# Mutating a nanobody against a mussel peptidase domain

The target is a peptidase A2 domain-containing protein from Mytilus galloprovincialis.

Target sequence: MVGKSNETHVYVNGKKCKSLIDSGSMVSTISEPTLRYLHPVPTVKTLDEFILSVRVAEGSQLPYHGYVEVNIKVPFHTESMMVPLLVVPETDYNRSVPVIIGTNVLRPIKSTLTCDSQVNIPREWETAFSAMDASITSLVKVNK

Starting nanobody, numbered sequentially along the chain: EVQLVESGGGLVQAGGSLRLSCVASGIKLFFFPIAWYRQPPGNERDWVATIFLSHIKYADSVKGRFTVSRDNAKNTLYLQMNSLEPEDTATYYCWDENRQIWGQGTLVTVSS

The predicted pose of the binder on its target:
């Protein structure tokens, strides 16, 4: 029960992918081997015009091979959106959890969901959305 | 360090047009949701529009009159404002929603 509360699934170009909801990451990623299972298979694009330097929690740079534009759909809502995912090399972790959803995608997803009063948001998604907002709004709530 | 710098504001007659720019450094605008806000004199900041990848949303008050676009090579966001009205008078800001960072703003004054 406890221990994998931030792991869920999303549909990436129609493919069900296990994902980590990571409110501590400003970028979103997909493992490179996972791309061949997407339909359509997305074109990997380079960032040559702008160098993107991404660091992990330990301060080291996140290796990546470019990015893809993919359609993301959450399982509890019918609308989807095109998002950019960084293409990263396979690791022991992302072999079983190929997608990481960071705040650059979580915030637009949240905005889409709050416009639809019919949606029941699963607890793991509510927790991630609250974690994003808590760093910004907790002082406002206390000072009311 | 991330910086957003707006420009292109000025005085314009009602019915006129202006194009605002927001130049970013330290982030790639393409990868993050970026918004235009405006703050009328003596009022709170109001949302104008948001762009993320190919998704663009507009506030109802500006639909059909304002257009957002992005030049990825120049890392610049644009707000084309047409059919301006005195009620559009405000300081216009761009905002990085993900990092919660504001630009310094550019003043637009629409005279009747």
């Amino acid at each position: 029960m406890v221990g994998k509360s931030n792991e869920t699934h999303v549909y990436v170009n129609g493919k069900k992918c296990k994902s980590l909801i990571d409110s501590g990451s400003m970028v979103s990623t997909i493992s490179e081997p996972t791309l061949r299972y997407l339909h359509p298979v997305p074109t990997v694009k380079t960032l040559d015009e702008f160098i993107l330097s991404v660091r992990v929690a330990e301060g080291s740079q996140l290796p990546y091979h470019g990015y893809v534009e993919v359609n993301i759909k959450v399982p509890f809502h019918t609308e989807s959106m095109m998002v950019p995912l960084l293409v990263v090399p396979e690791t022991d972790y992302n072999r079983s959890v190929p997608v990481i959803i960071g705040t650059n995608v979580l915030r637009p997803i949240k905005s889409t969901l709050t416009c639809d009063s019919q949606v029941n948001i699963p607890r793991e998604w509510e927790t991630a959305f609250s974690a994003m907002d808590a760093s910004i709004t907790s002082l406002v709530k206390v000072n009311k | 360090e991330v910086q957003l710098v707006e420009s292109g504001g000025g005085l314009v007659q009602a019915g006129g047009s202006l194009r605002l720019s927001c130049v970013a450094s330290g982030i790639k605008l393409f990868f993050f949701p970026i918004a235009w806000y405006r703050q009328p004199p003596g009022n709170e900041r109001d949302w104008v529009a948001t762009i993320f990848l190919s998704h663009i949303k507009y506030a109802d008050s500006v639909k059909g009159r304002f257009t957002v676009s992005r030049d990825n090579a120049k890392n610049t966001l644009y707000l084309q404002m047409n059919s301006l009205e005195p009620e559009d008078t405000a300081t216009y800001y761009c905002w990085d929603e993900n990092r919660q960072i504001w630009g310094q703003g550019t003043l637009v004054t629409v005279s009747s």

Every structure and binding outcome here comes from computational prediction, with nothing measured.

## 1. Phe52 to Tyr, His55 to Tyr

Q: What do two tyrosines in the nanobody's CDR2 do?

A: They are predicted to diminish binding sharply, leaving no reliable complex. Phe52 originally rests on the target's Val83, Pro84, Val105 and Pro108, while His55 hydrogen-bonds to the target's Met82 backbone. A hydroxyl may suit that nonpolar patch poorly, though either mutation could be responsible.

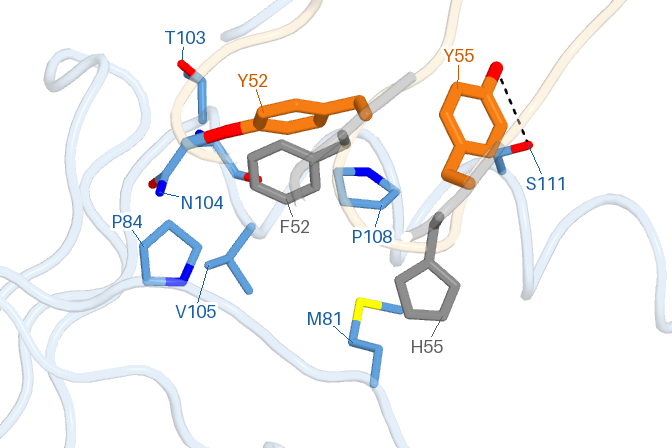
Phe52 to Tyr and His55 to Tyr near the target's Met81, Pro84 and Pro108, with old side chains gray, new ones orange and target residues blue. In every panel, a dashed line is a polar contact in that particular model; the text counts only contacts that most of the models share.

## 2. Phe31 to Met, Phe52 to Trp

Q: How does a flexible side chain in CDR1 fare alongside a larger ring in CDR2?

A: The pair is expected to reduce affinity greatly. Phe31 lies against the target's Leu47, Tyr67, Pro84 and Leu86, but the mutant has no trustworthy pose to compare. Both replacements are hydrophobic, so shape may be the problem.

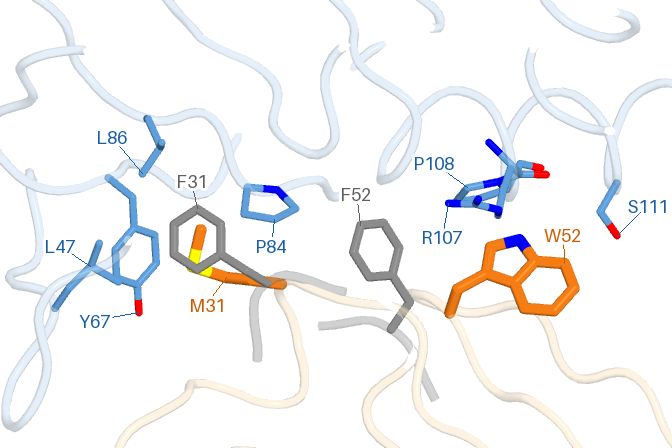
Phe31 to Met and Phe52 to Trp, with the target's Leu47, Tyr67, Pro84 and Pro108.

## 3. Phe31 to Leu, Gln100 to Arg

Q: What about leucine in CDR1 with arginine in CDR3?

A: This mutant is predicted to boost binding and becomes the best design so far. Leu31 gives up the target's Leu47 and Tyr67 but keeps Pro84, Leu86 and a backbone hydrogen bond to Asn104. Gln100 touched the target's Ile136, whereas Arg100 sits near the like-charged Arg107. These contacts do not explain the gain.

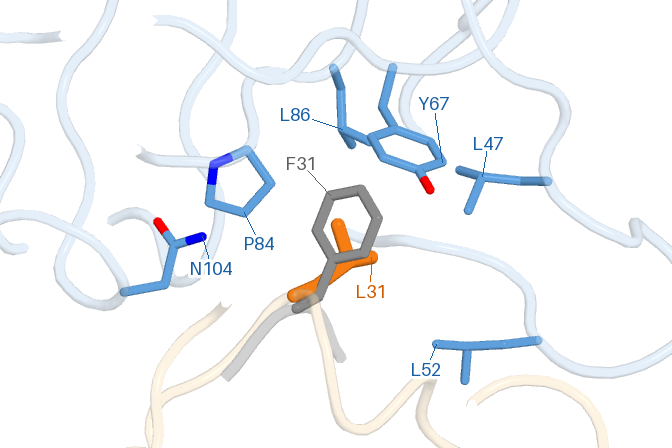
Phe31 to Leu beside the target's Pro84, Leu86 and Asn104.

## 4. Gly26 to Tyr, Phe52 to Thr

Q: What happens when CDR1 gains a ring and CDR2 loses one?

A: Predicted affinity falls. Of the target residues under Phe52, Thr52 reaches only Pro108. Tyr26 merely grazes the target's Ile51, where glycine had no stable contact. The nanobody's Ser54 gains a hydrogen bond to the target's Met82 backbone, apparently too little compensation.

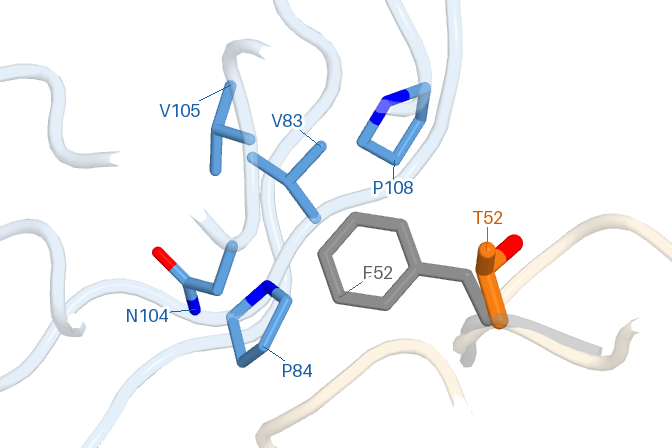
Phe52 to Thr, with the target's Val83, Pro84, Val105 and Pro108.

## 5. Gly26 to Tyr, Leu31 to His

Q: How does the same tyrosine fare with histidine, also in CDR1?

A: The combination is predicted to be severely damaging, with no dependable pose. Mutant 4 still docked with Tyr26, which casts suspicion on His31. Its polar ring may be a poor partner for the target's Pro84 and Leu86.

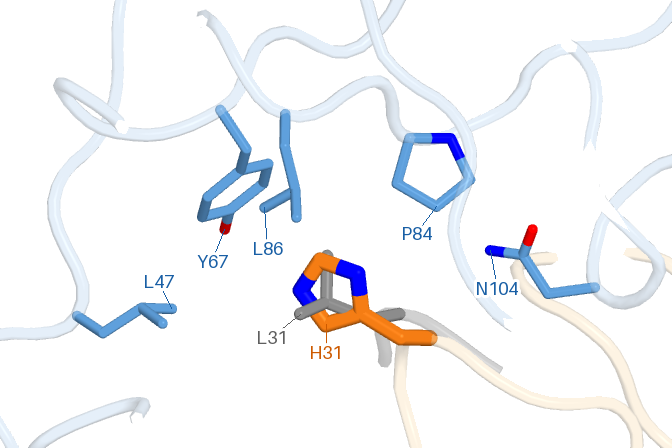
Leu31 to His near the target's Pro84, Leu86 and Asn104.

## 6. Gly26 to Val, Phe52 to Trp

Q: What if the CDR2 tryptophan is paired with valine in CDR1?

A: Binding is predicted to drop steeply. As in mutant 2, a design with Trp52 yields no convincing complex. The larger ring may crowd the target's Val83 to Pro108 patch, although replacing the flexible Gly26 could also matter.

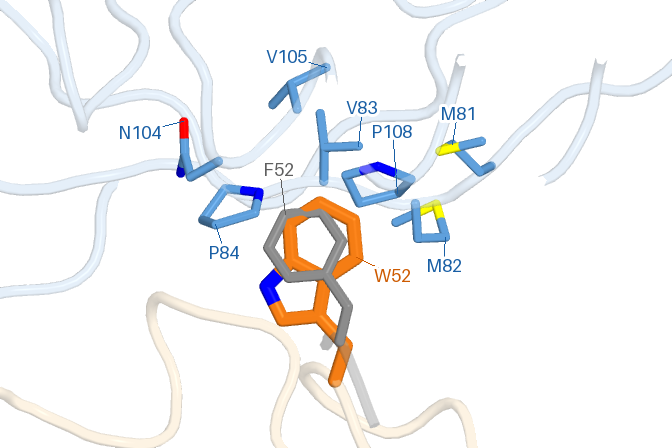
Phe52 to Trp amid the target's Val83, Pro84, Val105 and Pro108.

## 7. Asn98 to Tyr, Arg99 to Val

Q: How does CDR3 respond to two more hydrophobic residues?

A: A large loss of affinity is expected, and the pose becomes uncertain. Asn98 hydrogen-bonds to the target's Thr103 and Arg107, and both original residues touch its Met26. Tyrosine may be too bulky to recreate those bonds.

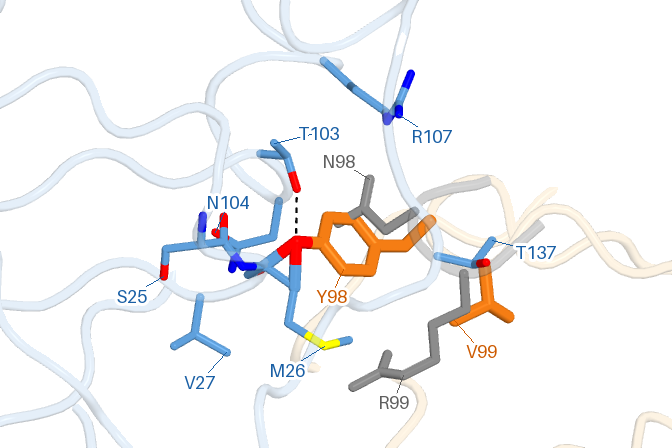
Asn98 to Tyr and Arg99 to Val, with the target's Met26, Thr103 and Arg107.

## 8. Leu31 to Phe, Phe52 to Tyr, Arg100 to Phe

Q: What comes of an aromatic mutation in each CDR?

A: Together they are predicted to diminish binding heavily, and no clear pose emerges. Phe100 removes the positive charge beside the target's Arg107, and Phe31 docked in the starting design. Tyr52, shared with mutant 1, is a plausible but unproven cause.

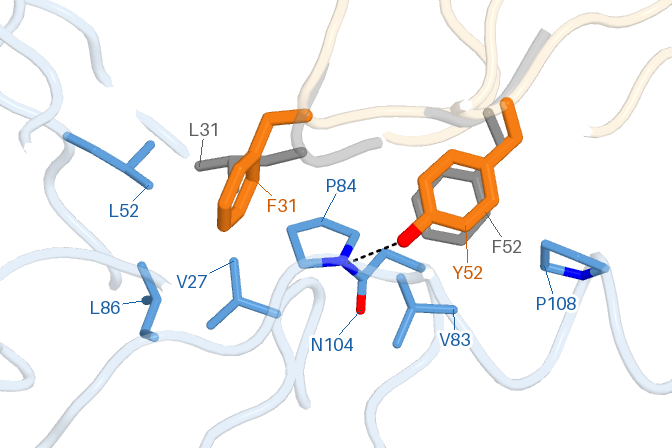
Leu31 to Phe and Phe52 to Tyr near the target's Pro84, Leu86 and Pro108.

## 9. Lys28 to Phe, Asn98 to Tyr

Q: What if the CDR3 tyrosine comes with phenylalanine in CDR1?

A: This pair is predicted to be highly damaging. Lys28 leaned on the target's Leu47, but without a credible complex its replacement is hard to judge. A second poor result with Tyr98 suggests the target's Thr103 and Arg107 prefer a slimmer polar partner.

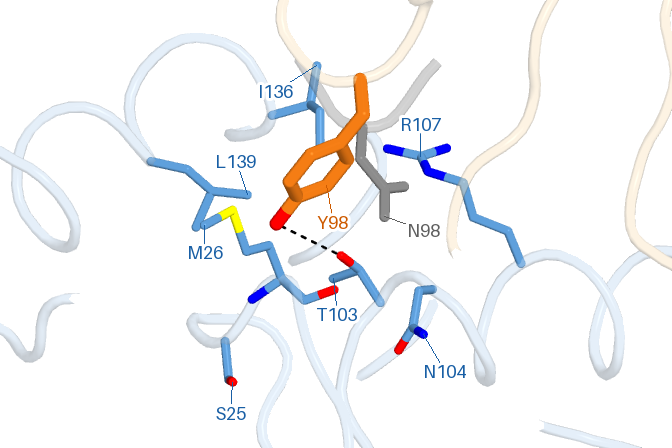
Asn98 to Tyr beside the target's Met26, Thr103 and Arg107.

## 10. Pro33 to Ala, Leu53 to Asn

Q: What do alanine in CDR1 and asparagine in CDR2 change?

A: They are predicted to be tolerated, with binding about level, and are not carried forward. Ala33 loses the target's Asn104 and only brushes Pro108. Asn53 gives up packing on the target's Glu69, Met82 and Val83 but keeps Pro84 and hydrogen-bonds to the Met82 backbone, perhaps an even trade.

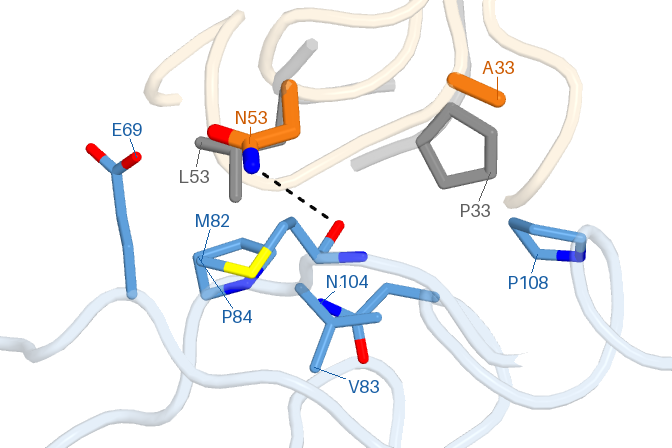
Pro33 to Ala and Leu53 to Asn, with the target's Met82, Pro84 and Pro108.

## 11. Gly26 to Ala, Phe52 to Ser

Q: How do two small side chains in CDR1 and CDR2 perform?

A: They are expected to reduce affinity substantially. Ser52 retains only the target's Pro108, neighboring Leu53 loses the target's Met82, and Ala26 just skims its Phe50. As with threonine, a small polar residue probably leaves the hydrophobic patch underfilled.

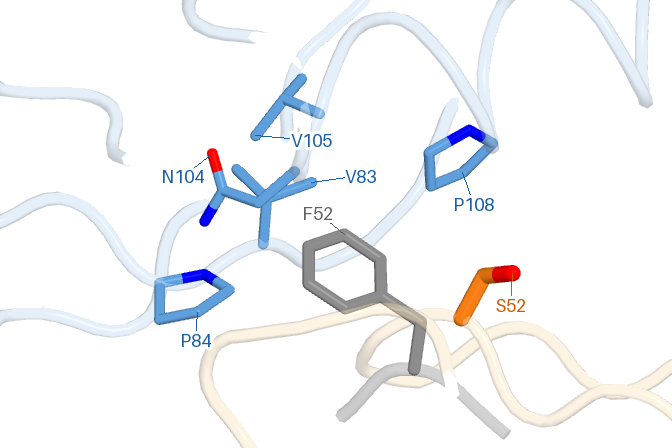
Phe52 to Ser, with the target's Val83, Pro84, Val105 and Pro108.

## 12. Lys28 to Ile, Phe30 to Leu

Q: What do two branched aliphatic residues do in CDR1?

A: They are expected to enhance affinity greatly, making this the best design so far. Ile28 keeps lysine's contact with the target's Leu47 and adds its Leu52. Leu30 releases the target's Leu47 but stays on Tyr67. Replacing a charge with hydrocarbon plausibly suits this greasy surface, though the two effects cannot be separated.

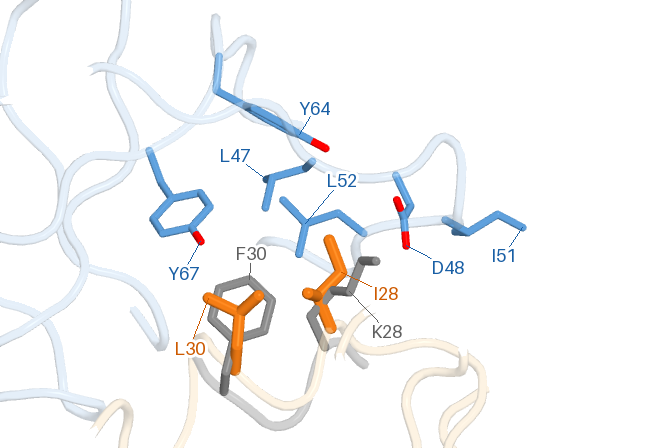
Lys28 to Ile and Phe30 to Leu near the target's Leu47, Leu52 and Tyr67.

## 13. Gly26 to Gln, Leu53 to Phe

Q: What follows from glutamine in CDR1 and another ring in CDR2?

A: The mutant is predicted to diminish binding. Gln26, like glycine, finds no lasting contact, and Phe53 covers the same target residues as leucine: Glu69, Met82, Val83 and Pro84. Elsewhere, Lys57 gains a hydrogen bond to the target's Ser111 while Leu31 loses the target's Leu86, so the cause is unclear.

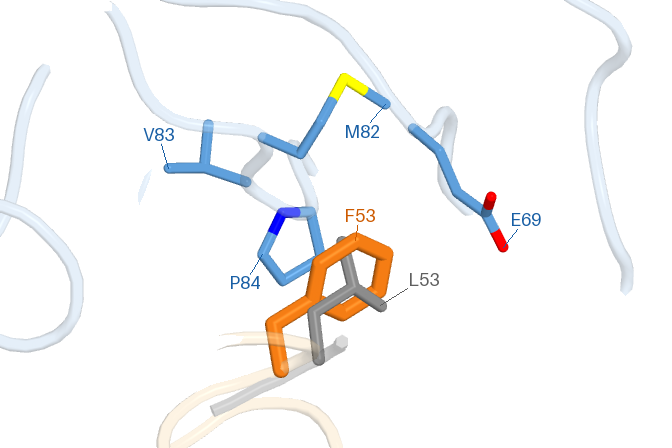
Leu53 to Phe against the target's Glu69, Met82, Val83 and Pro84.

## 14. Leu30 to Phe, Arg100 to Gly

Q: What if CDR1 regains a phenylalanine while CDR3 sheds a charge?

A: Affinity is expected to decline. Phe30 recovers the target's Leu47, and the pose shifts. Gly100 escapes the charge of the target's Arg107 but forfeits the packing that arginine by now makes on Ile136, which may offset any relief.

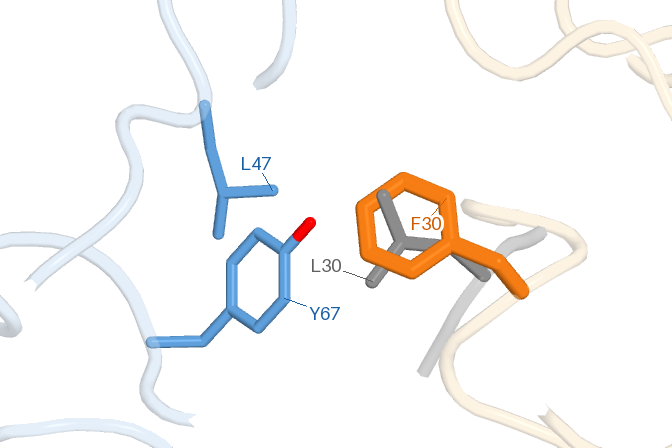
Leu30 to Phe beside the target's Leu47 and Tyr67.

## 15. Leu30 to Phe, Asn98 to Gln

Q: How does that phenylalanine fare with a longer amide in CDR3?

A: This pairing is predicted to be damaging. Phe30 adds the target's Leu47 and Phe50. Gln98 keeps hydrogen bonds to the target's Thr103 and Met26 backbone but loses the one to Arg107. That loss may matter, although both mutants restoring Phe30 fall behind despite its wider reach.

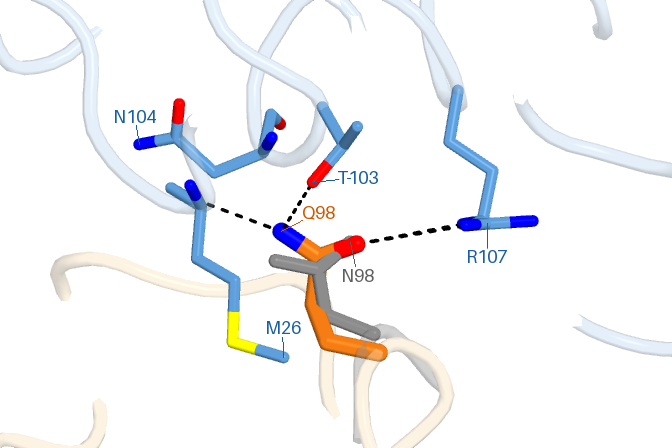
Asn98 to Gln, with the target's Met26, Thr103, Asn104 and Arg107.

## 16. Pro33 to Val, His55 to Thr, Asn98 to Glu

Q: What results from valine in CDR1, threonine in CDR2 and glutamate in CDR3?

A: The trio is predicted to be advantageous and is kept. In a shifted pose, Glu98 forms a salt bridge with the target's Arg107 and still hydrogen-bonds to Thr103. Val33 holds the target's Pro108 but loses Asn104, and Thr55 abandons histidine's contacts with Met81 and Met82. Charge pairing is a likely contributor, though it is not tested alone.

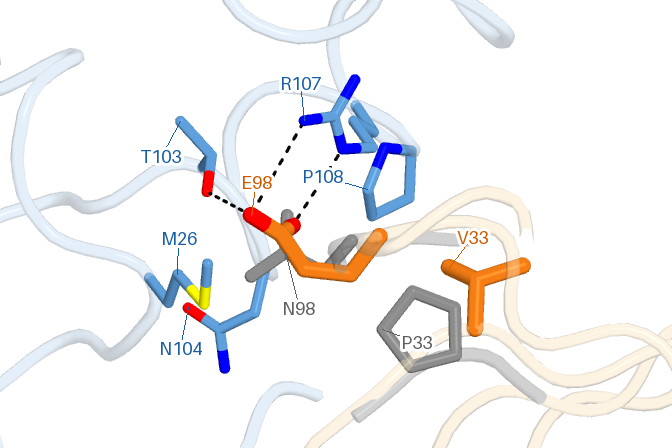
Pro33 to Val and Asn98 to Glu near the target's Thr103, Arg107 and Pro108.

## The final design

Mutant 16 is the best overall, with a confidently modelled interface and much better predicted binding than the start. It carries Ile28, Leu30, Leu31, Val33, Thr55, Glu98 and Arg100.

Final sequence: EVQLVESGGGLVQAGGSLRLSCVASGIILLLFVIAWYRQPPGNERDWVATIFLSTIKYADSVKGRFTVSRDNAKNTLYLQMNSLEPEDTATYYCWDEERRIWGQGTLVTVSS

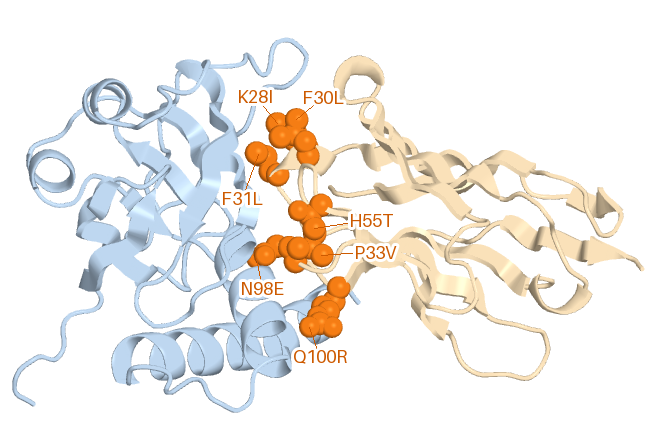
The final complex, with the target pale blue, the nanobody pale orange and side chains that differ from the start as orange spheres.

## What this target wants

In CDR1, the predictions favor branched hydrophobic residues: Ile28 on the target's Leu47, Phe50 and Leu52, Leu30 on its Tyr67, and Leu31 on its Pro84 and Leu86. Phe32, never varied, covers the target's Met26 and Asn104.

In CDR2, they favor keeping Phe52 on the target's Val83, Pro84 and Pro108, with Leu53 alongside. In CDR3, they favor a polar residue at 98 that engages both Thr103 and Arg107 of the target, with glutamate in the best design.

The predictions argue against Tyr, Trp, Thr or Ser at nanobody position 52, His at 31 and Tyr at 98, and no mutant replacing Gly26 improves. Because mutations always come in groups, these preferences remain inferences.